# Shaping a minibinder against a DUF721 protein

A methionine sits amid a stripe of leucine, isoleucine and valine side chains on a helix of the target, a DUF721 domain-containing protein from the bacterial candidate phyla. Beside that helix lie strands rich in lysine.

Target sequence: MNEPVHISLILKKVMEQVEKKLVENSITEDINWEKIVGEDLAKGSKVVGKKGKKLIVKVADTCYMFELNRMKNIIIDKVNLKSKIQISDIKIIVSLEEF

Starting minibinder, 85 residues: SNFYPPNLILDPSLVRLLVQLLEALRANGYDRAARRLEDALREAKAIAEANDDPDNVEVENRILRIILKALREVEAMIEEAERNQ

Folding the sequences together gives this model.
Amino acid sequence: MNEPVHISLILKKVMEQVEKKLVENSITEDINWEKIVGEDLAKGSKVVGKKGKKLIVKVADTCYMFELNRMKNIIIDKVNLKSKIQISDIKIIVSLEEF
Amino acid sequence: SNFYPPNLILDPSLVRLLVQLLEALRANGYDRAARRLEDALREAKAIAEANDDPDNVEVENRILRIILKALREVEAMIEEAERNQ
Repeated sequence: MNEPVHISLILKKVMEQVEKKLVENSITEDINWEKIVGEDLAKGSKVVGKKGKKLIVKVADTCYMFELNRMKNIIIDKVNLKSKIQISDIKIIVSLEEF
Repeated sequence: SNFYPPNLILDPSLVRLLVQLLEALRANGYDRAARRLEDALREAKAIAEANDDPDNVEVENRILRIILKALREVEAMIEEAERNQ
């Protein structure tokens, strides 16, 4: 029926999980993207975060998307070798907005 | 009216915990806190429904920040109520 002590515990657990997820989604700051994909591709693409083991990359148009997909396995290998995070896939989002 | 789990572009386990918290707040008479959380979840739902990609981490983070702000306000409301005797 009424369990006020349990509310505080549930609340703390939910807040902790939300905070943890925000940190996990943003743990990509040490990736030197230009060194991984090269200057030309970095002009139209950027890392915006990570969801699970999936690196989330925003691109300016579908031409950048096709080029990054072609290099996907090379990029995954380089991220895993050169950074503190481990990824298994790259998700590309085409943005109509400026970077 | 009752609020049921929205599609918030979040892990299902987190959504279940949010609903569990909302139900616990109502069951224990924390109606103001429950309304605050429910309002935040409705805002988050609207943002999620305007998004067509569940992997859009920028949208997910905006939703998470809206929810976290509400959770901190709920925490303050519960602490105030527990200090009033």

The binder's first and third helices lie against the hydrophobic stripe, while the loop leading into helix 3 meets the strands. Every structure and every verdict on binding here comes from computation, and none from measurement. Each design makes replacements in the running best and is compared with it.

## Design 1

What happens with E58F and E60Y in helix 3? Binder Glu58 touches target Val48 and forms a salt bridge with target Lys58, while binder Glu60 hydrogen-bonds to target Asn25 and pairs with target Lys51.

Prediction: The design ranks worse. Phe58 rests against target Val48, Lys58 and Glu98, and Tyr60 meets target Lys21. Neither ring can balance a lysine's charge, so the lost salt bridges are a likely cause.

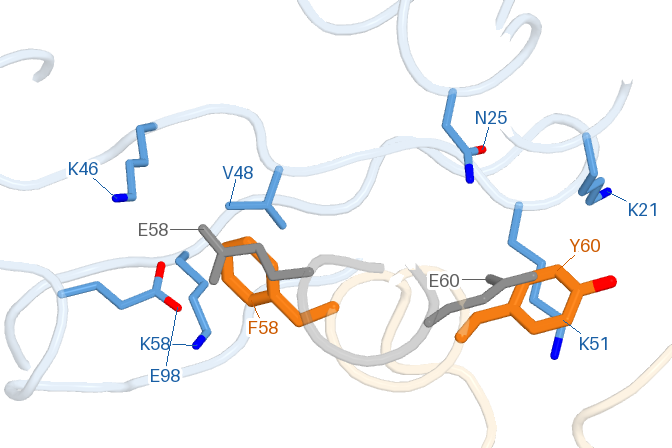
E58F and E60Y, with old side chains in gray, new ones in orange and target residues, including Lys21, Lys51 and Lys58, in blue. The close-ups each come from a single predicted structure, whose polar contacts are dashed; some don't hold up in repeat predictions, and the text doesn't count them.

## Design 2

How do L64M, L68N and E82R fare? Along binder helix 3, Leu64 lies on target Val18, Lys21 and Leu22, Leu68 lies on target Val18 and Glu19, and Glu82 grazes target Pro4.

Prediction: The ranking is about the same, so the starting design stays. Met64 keeps the leucine's partners, and Arg82 hydrogen-bonds to the target at Ser8 and the Pro4 backbone. Asn68 retains only target Val18, and binder Arg72 loses its salt bridge to target Glu19. Gains and losses may cancel.

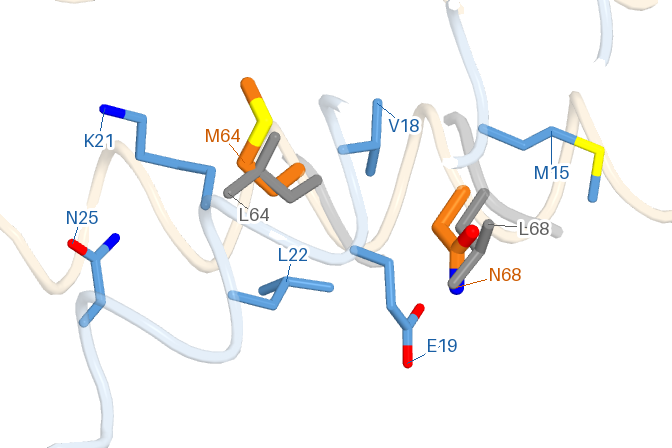
L64M and L68N beside target Val18, Glu19, Lys21 and Leu22.

## Design 3

What follows from L25F and D55E? Binder Leu25, in helix 1, only just reaches target Ile7, and the loop's Asp55 forms salt bridges with target Lys54 and Lys91.

Prediction: The modelled interaction holds level, and neither replacement is kept. Phe25 settles on target Ile7, while binder Gln20 leaves target Ile10. Glu55 preserves the lysine pairings, which suggests that either acid can reach them.

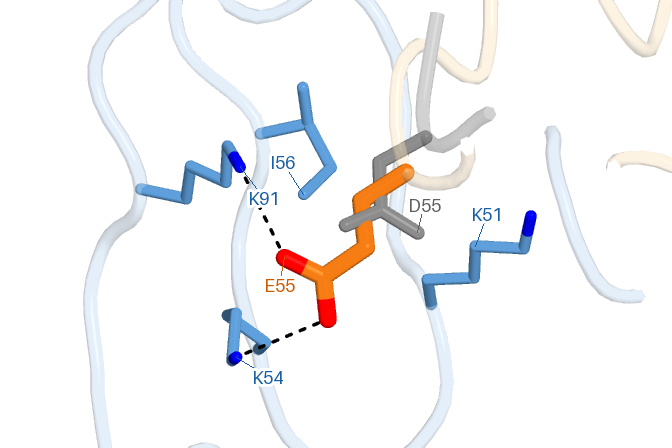
D55E near target Lys54 and Lys91.

## Design 4

Do L17G, N61F and E75L alter the outcome? Binder Leu17, in helix 1, touches target Lys13. In helix 3, Asn61 meets target Leu22 and hydrogen-bonds to target Asn25, and Glu75 lies over target Leu11 and Met15.

Prediction: This design roughly ties with the running best, which stays. Gly17 hardly reaches the target, Phe61 trades the hydrogen bond for packing against target Leu22, Asn25 and Ser26, and Leu75 keeps only target Leu11. The ring's added surface may offset what is lost.

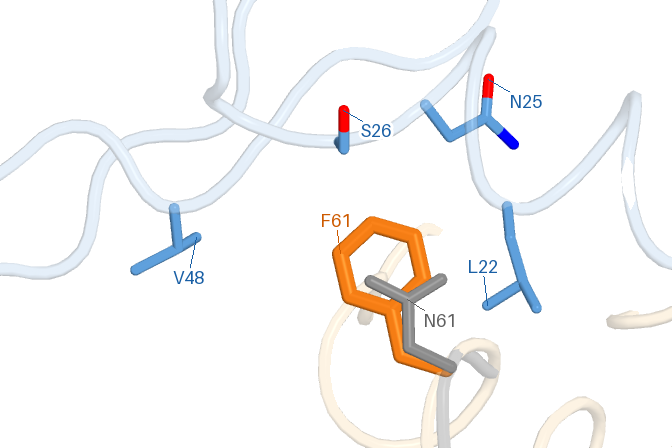
N61F with target Leu22, Asn25 and Ser26.

## Design 5

What about L14F, Y30F and E58D? Binder Leu14, in helix 1, rests on target Val18, the loop residue Tyr30 rests on target Ile7, and Glu58 engages target Val48 and Lys58.

Prediction: Predicted binding is essentially unchanged, and nothing is carried forward. Phe14 spreads over target Val14, Gln17 and Val18, and Phe30 stays on target Ile7. Asp58 keeps the salt bridge but sits near target Glu98, whose like charge could offset any gain in packing.

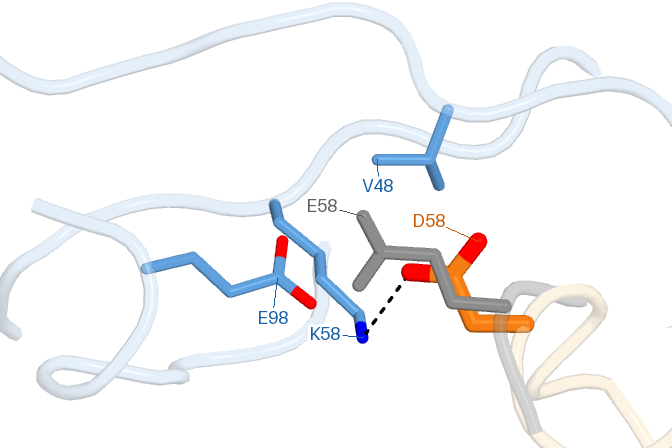
E58D among target Val48, Lys58 and Glu98.

## Design 6

Where do D55E, L71F and E75I lead? Binder Asp55 pairs with target Lys54 and Lys91. In helix 3, Leu71 covers target Leu11, Val14 and Met15, and Glu75 shares that leucine and methionine.

Prediction: The design comes out behind. Glu55 keeps its salt bridges, but Phe71 loses target Leu11, Ile75 loses target Met15, and binder Arg72 parts from target Glu19. Poorer coverage of the stripe may be responsible, and β-branched isoleucine is a less natural fit for a helix, though no replacement is tested alone.

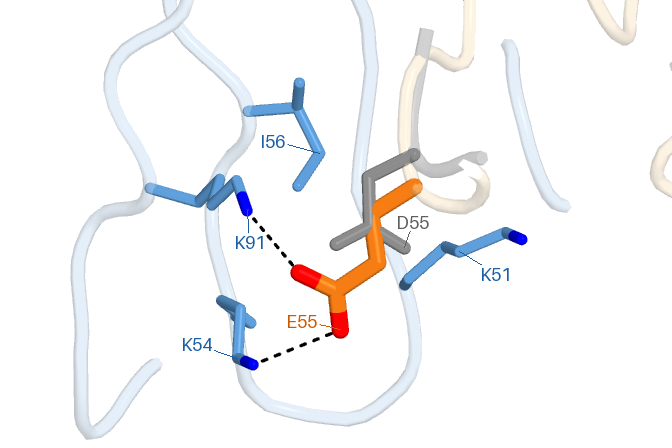
D55E with target Lys51, Lys54, Ile56 and Lys91.

## Design 7

How does L71F do alongside N28T and E82Y? Binder Leu71 sits on target Leu11, Val14 and Met15, Asn28 in helix 1 meets target Asn2, Glu3 and Ile7, and Glu82 brushes target Pro4.

Prediction: It ranks about level and is not adopted. Thr28 touches target Glu3 and Ile7, and Tyr82 leans on target Pro4. Here Phe71 retains all the leucine's partners, so the ring's fit may depend on the side chains around it.

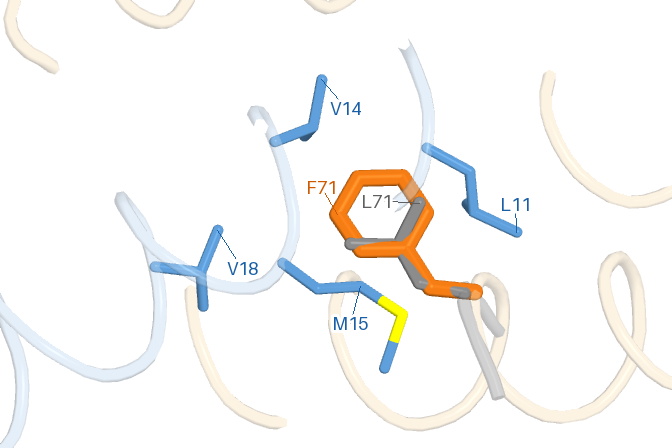
L71F against target Leu11, Val14 and Met15.

## Design 8

What does E75R do alone? Binder Glu75 lies across target Leu11 and Met15.

Prediction: The replacement is predicted to boost binding, and this becomes the running best. Arg75 covers the same target residues, binder Leu17 gains target Gln17, and binder Arg72 loses its salt bridge to target Glu19. Arginine's long aliphatic stem may suit this hydrophobic patch, but the contacts do not clearly explain the gain.

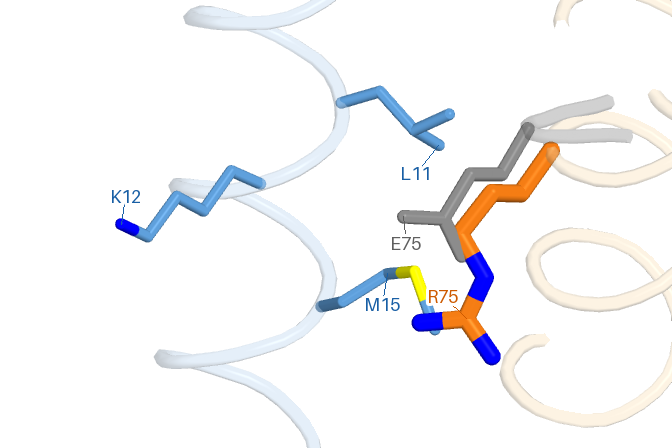
E75R beside target Leu11, Lys12 and Met15.

## Design 9

With Arg75 in place, what comes of V57F, E60Y and R65I in helix 3? Binder Val57 nestles among target Asn25, Val48, Gly49, Lys51 and Ile56. Binder Glu60 engages target Asn25 and Lys51, and Arg65 touches target Leu22.

Prediction: The modelled interaction gets weaker. Phe57 loses target Val48 and Lys51, and Tyr60 gives up the glutamate's polar bonds, while Ile65 still meets target Leu22. The valine's niche may be too tight for a ring, and the missing charge probably adds to the cost.

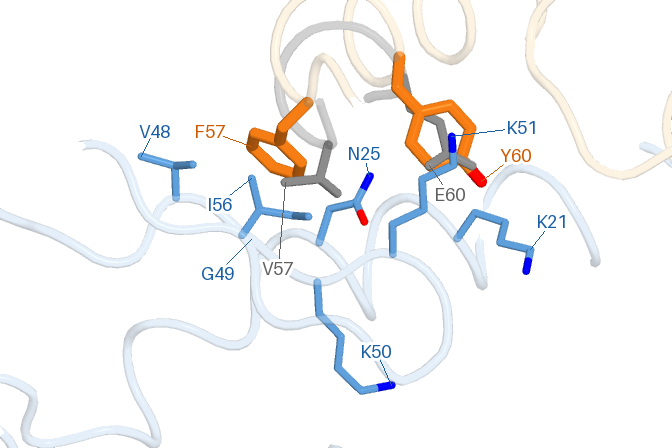
V57F and E60Y near target Asn25, Val48, Lys51 and Ile56.

## Design 10

What is the effect of L21F, D53Y and E82L? Binder Leu21, in helix 1, contacts target Ile10 and Leu11, the loop's Asp53 pairs with target Lys91, and Glu82 now rests on target Pro4.

Prediction: Together they are predicted to destabilize the complex. Phe21 adds target Ile7 and Val14, and Leu82 stays on target Pro4. However, Tyr53 forfeits the salt bridge, binder Pro54 loses its backbone hydrogen bond to target Lys51, and binder Asn56 leaves target Ile93. A loosened loop seems to outweigh the extra packing.

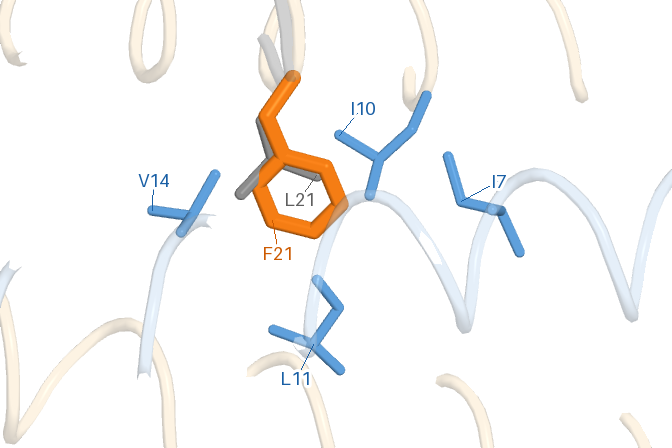
L21F with target Ile7, Ile10, Leu11 and Val14.

## Design 11

How does the complex respond to L18F and L64F? Binder Leu18, in helix 1, touches target Val14, and Leu64, in helix 3, sits on target Val18, Lys21 and Leu22.

Prediction: The pair ranks worse. Each ring keeps its leucine's partners, but nearby contacts shift: binder Leu14 moves from target Val18 to Gln17, and binder Val57 leaves target Asn25. Added bulk on both helices may crowd the interface.

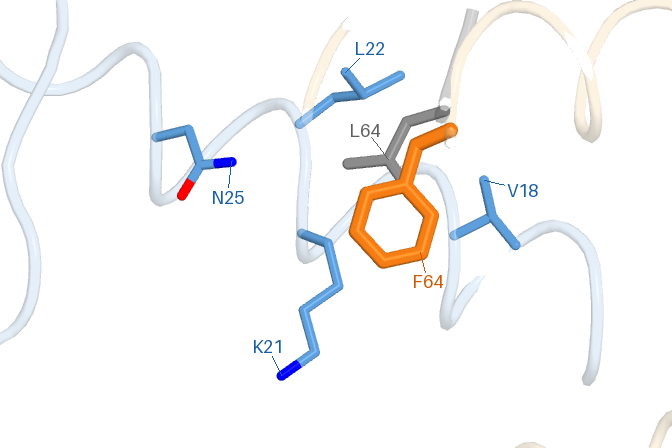
L64F beside target Val18, Lys21 and Leu22.

## Design 12

What do N28F, N56Y and L68N bring? In the running best, Asn28 touches target Ile7, the loop's Asn56 touches target Ile93, and Leu68 lies on target Val18 and Glu19.

Prediction: They are predicted to diminish binding. Phe28 reaches target Asn2, Glu3 and Ile7, but Tyr56 finds no lasting partner and Asn68 keeps only target Val18. Binder Asp53 and Pro54 lose their bonds to target Lys91 and Lys51. Since L68N is tolerated in design 2, the disturbed loop is the likelier cause.

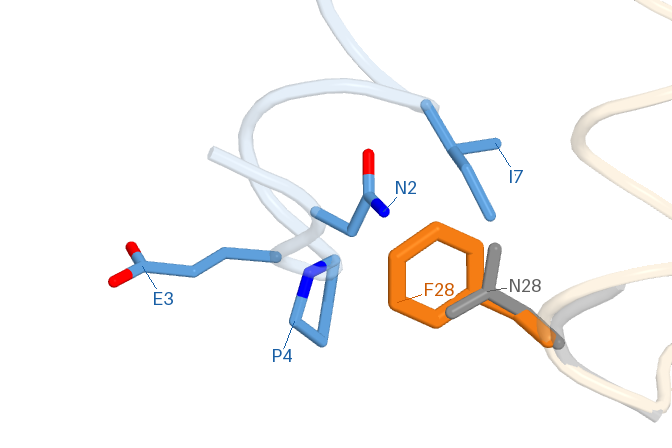
N28F near target Asn2, Glu3 and Ile7, with the old binder laid onto the new pose.

## Design 13

How do P54D, R75E and E82L compare with the running best? Binder Pro54 makes a backbone hydrogen bond to target Lys51, Arg75 covers target Leu11 and Met15, and Glu82 meets target Pro4.

Prediction: This combination comes out behind. Asp54 and Leu82 preserve the old contacts, whereas Glu75 loses target Met15. Binder Arg72 regains target Glu19 without rescuing the result. Given design 8, removing Arg75 probably accounts for some of the drop.

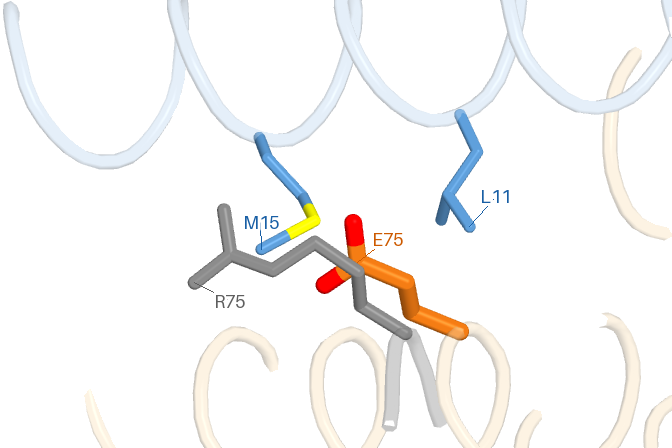
R75E with target Leu11 and Met15.

## Design 14

What does E58M do by itself? Binder Glu58 lies against target Val48 and Lys58 and forms a salt bridge with the lysine.

Prediction: The modelled interaction weakens. Met58 touches the same residues, and only the salt bridge disappears. This points to the value of negative charge here, in keeping with the level result for aspartate in design 5 and the drop with phenylalanine in design 1.

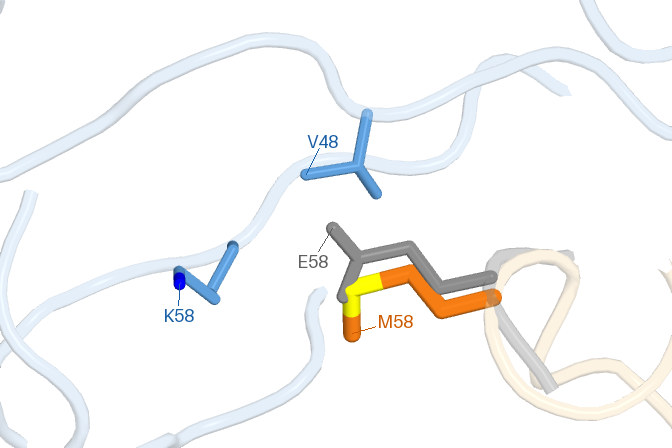
E58M beside target Val48 and Lys58.

## Design 15

What happens with I9G, K45R and M77I? Binder Ile9, in a loop, skims target Lys51, while Lys45 in helix 2 and Met77 in helix 3 have no consistent contact with the target.

Prediction: The design ranks worse. None of the new residues holds on to the target, so the contacts offer little explanation. A more flexible loop or a less stable helix is possible.

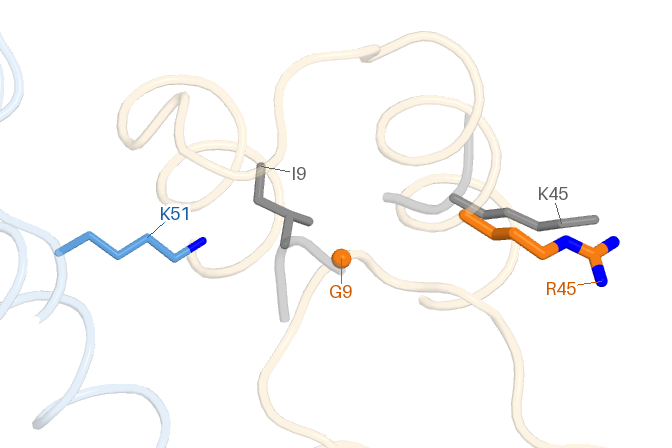
I9G and K45R, shown with target Lys51.

## Design 16

Where do V57A and R75E leave the design? Binder Val57 occupies the niche formed by target Asn25, Val48, Gly49, Lys51 and Ile56, and Arg75 spans target Leu11 and Met15.

Prediction: The pair is predicted to destabilize the complex. Ala57 reaches only target Ile56 and Glu75 only target Leu11, although binder Arg72 again pairs with target Glu19. Alanine probably underfills the niche, but its cost cannot be separated from that of losing arginine.

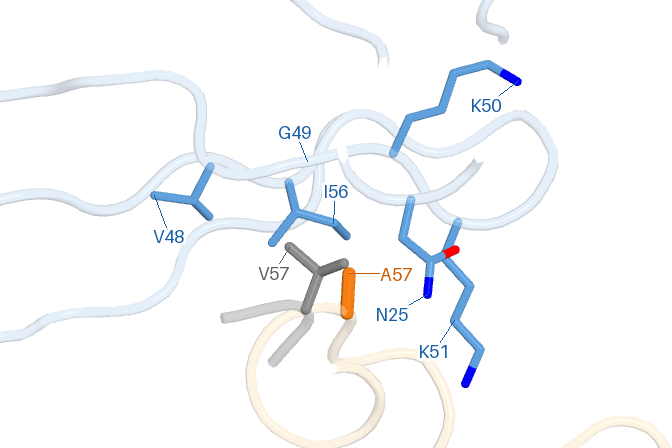
V57A among target Asn25, Val48, Gly49 and Ile56.

## Design 17

How does L18F fare with N28H? In binder helix 1, Leu18 touches target Val14 and Asn28 touches target Ile7.

Prediction: The design comes out ahead and becomes the running best. Phe18 spans target Val14 and Val18, His28 reaches target Met1 and Glu3, and binder Leu25 closes on target Ile7. Broader coverage by helix 1 is a plausible reason. L18F also appears in design 11, which ranks worse, so its companion seems to matter, and neither replacement earns sole credit.

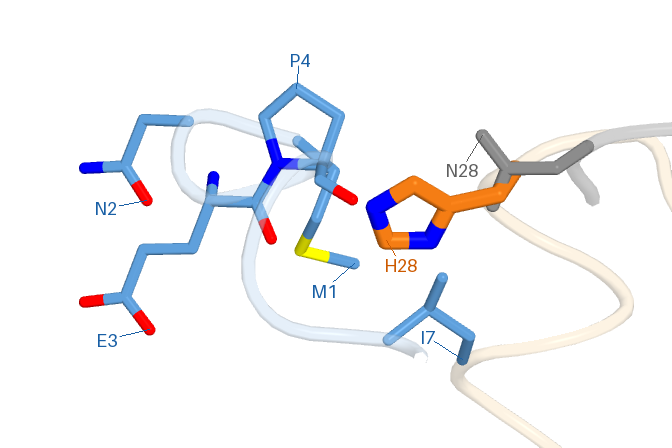
N28H near target Met1, Glu3 and Ile7.

## Design 18

What results from adding V15N, L25I and N56D? In binder helix 1, Val15 has no regular target partner and Leu25 rests on target Ile7. The loop's Asn56 touches target Ile93.

Prediction: The modelled interaction gets stronger, and all three are kept. Asp56 holds on to target Ile93 and adds a salt bridge to target Lys58. Asn15 stays clear of the target, and Ile25 only grazes target Ile7. The new charge pair is the most apparent reason, though it is not tested alone.

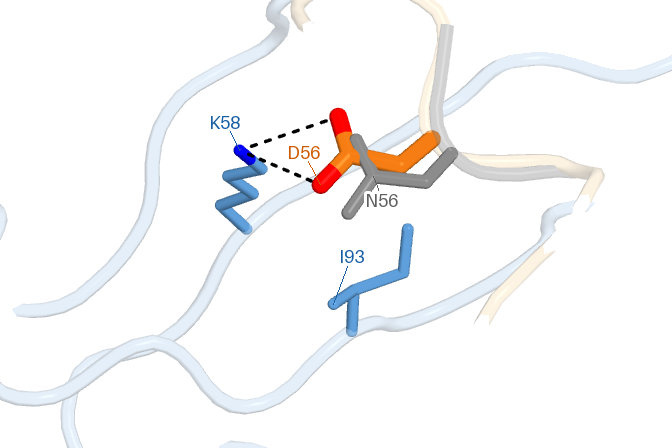
N56D with target Lys58 and Ile93.

## The overall best

Design 18 is the overall best and ranks far better than the start, with a confidently predicted interface. It carries V15N, L18F, L25I, N28H, N56D and E75R.

Final sequence: SNFYPPNLILDPSLNRLFVQLLEAIRAHGYDRAARRLEDALREAKAIAEANDDPDDVEVENRILRIILKALREVRAMIEEAERNQ

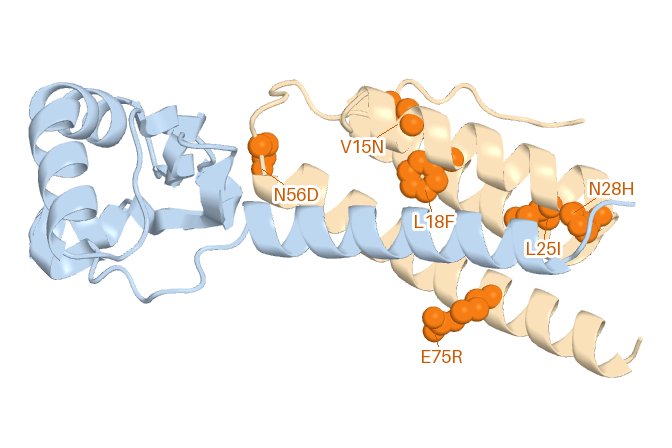
The whole final complex, with the target in pale blue, the binder in pale orange and side chains that differ from the start as orange spheres.

## What does this target want from a binder?

Facing the strands, the predictions favor acidic side chains. Binder Asp53, Asp55, Asp56, Glu58 and Glu60 pair with the target's cluster of Lys51, Lys54, Lys58 and Lys91. The evidence is cleanest at binder position 58, and either acid appears tolerable there and at 55. Among these charges, binder position 57 seems best served by a hydrophobic side chain the size of valine.

Along the target helix, the favored design covers the stripe from Ile7 to Leu22 with binder leucines at 14, 17, 21, 64, 68 and 71. The predictions prefer arginine to glutamate at binder position 75, over target Leu11 and Met15, and they favor binder Phe18 together with His28.

They argue against trading the binder's lysine-facing acids for neutral residues, and designs with aromatic rings at binder positions 53, 56, 57, 58 or 60 all come out behind. Rings facing the target helix give mixed results, so extra contact alone is a poor guide to predicted binding.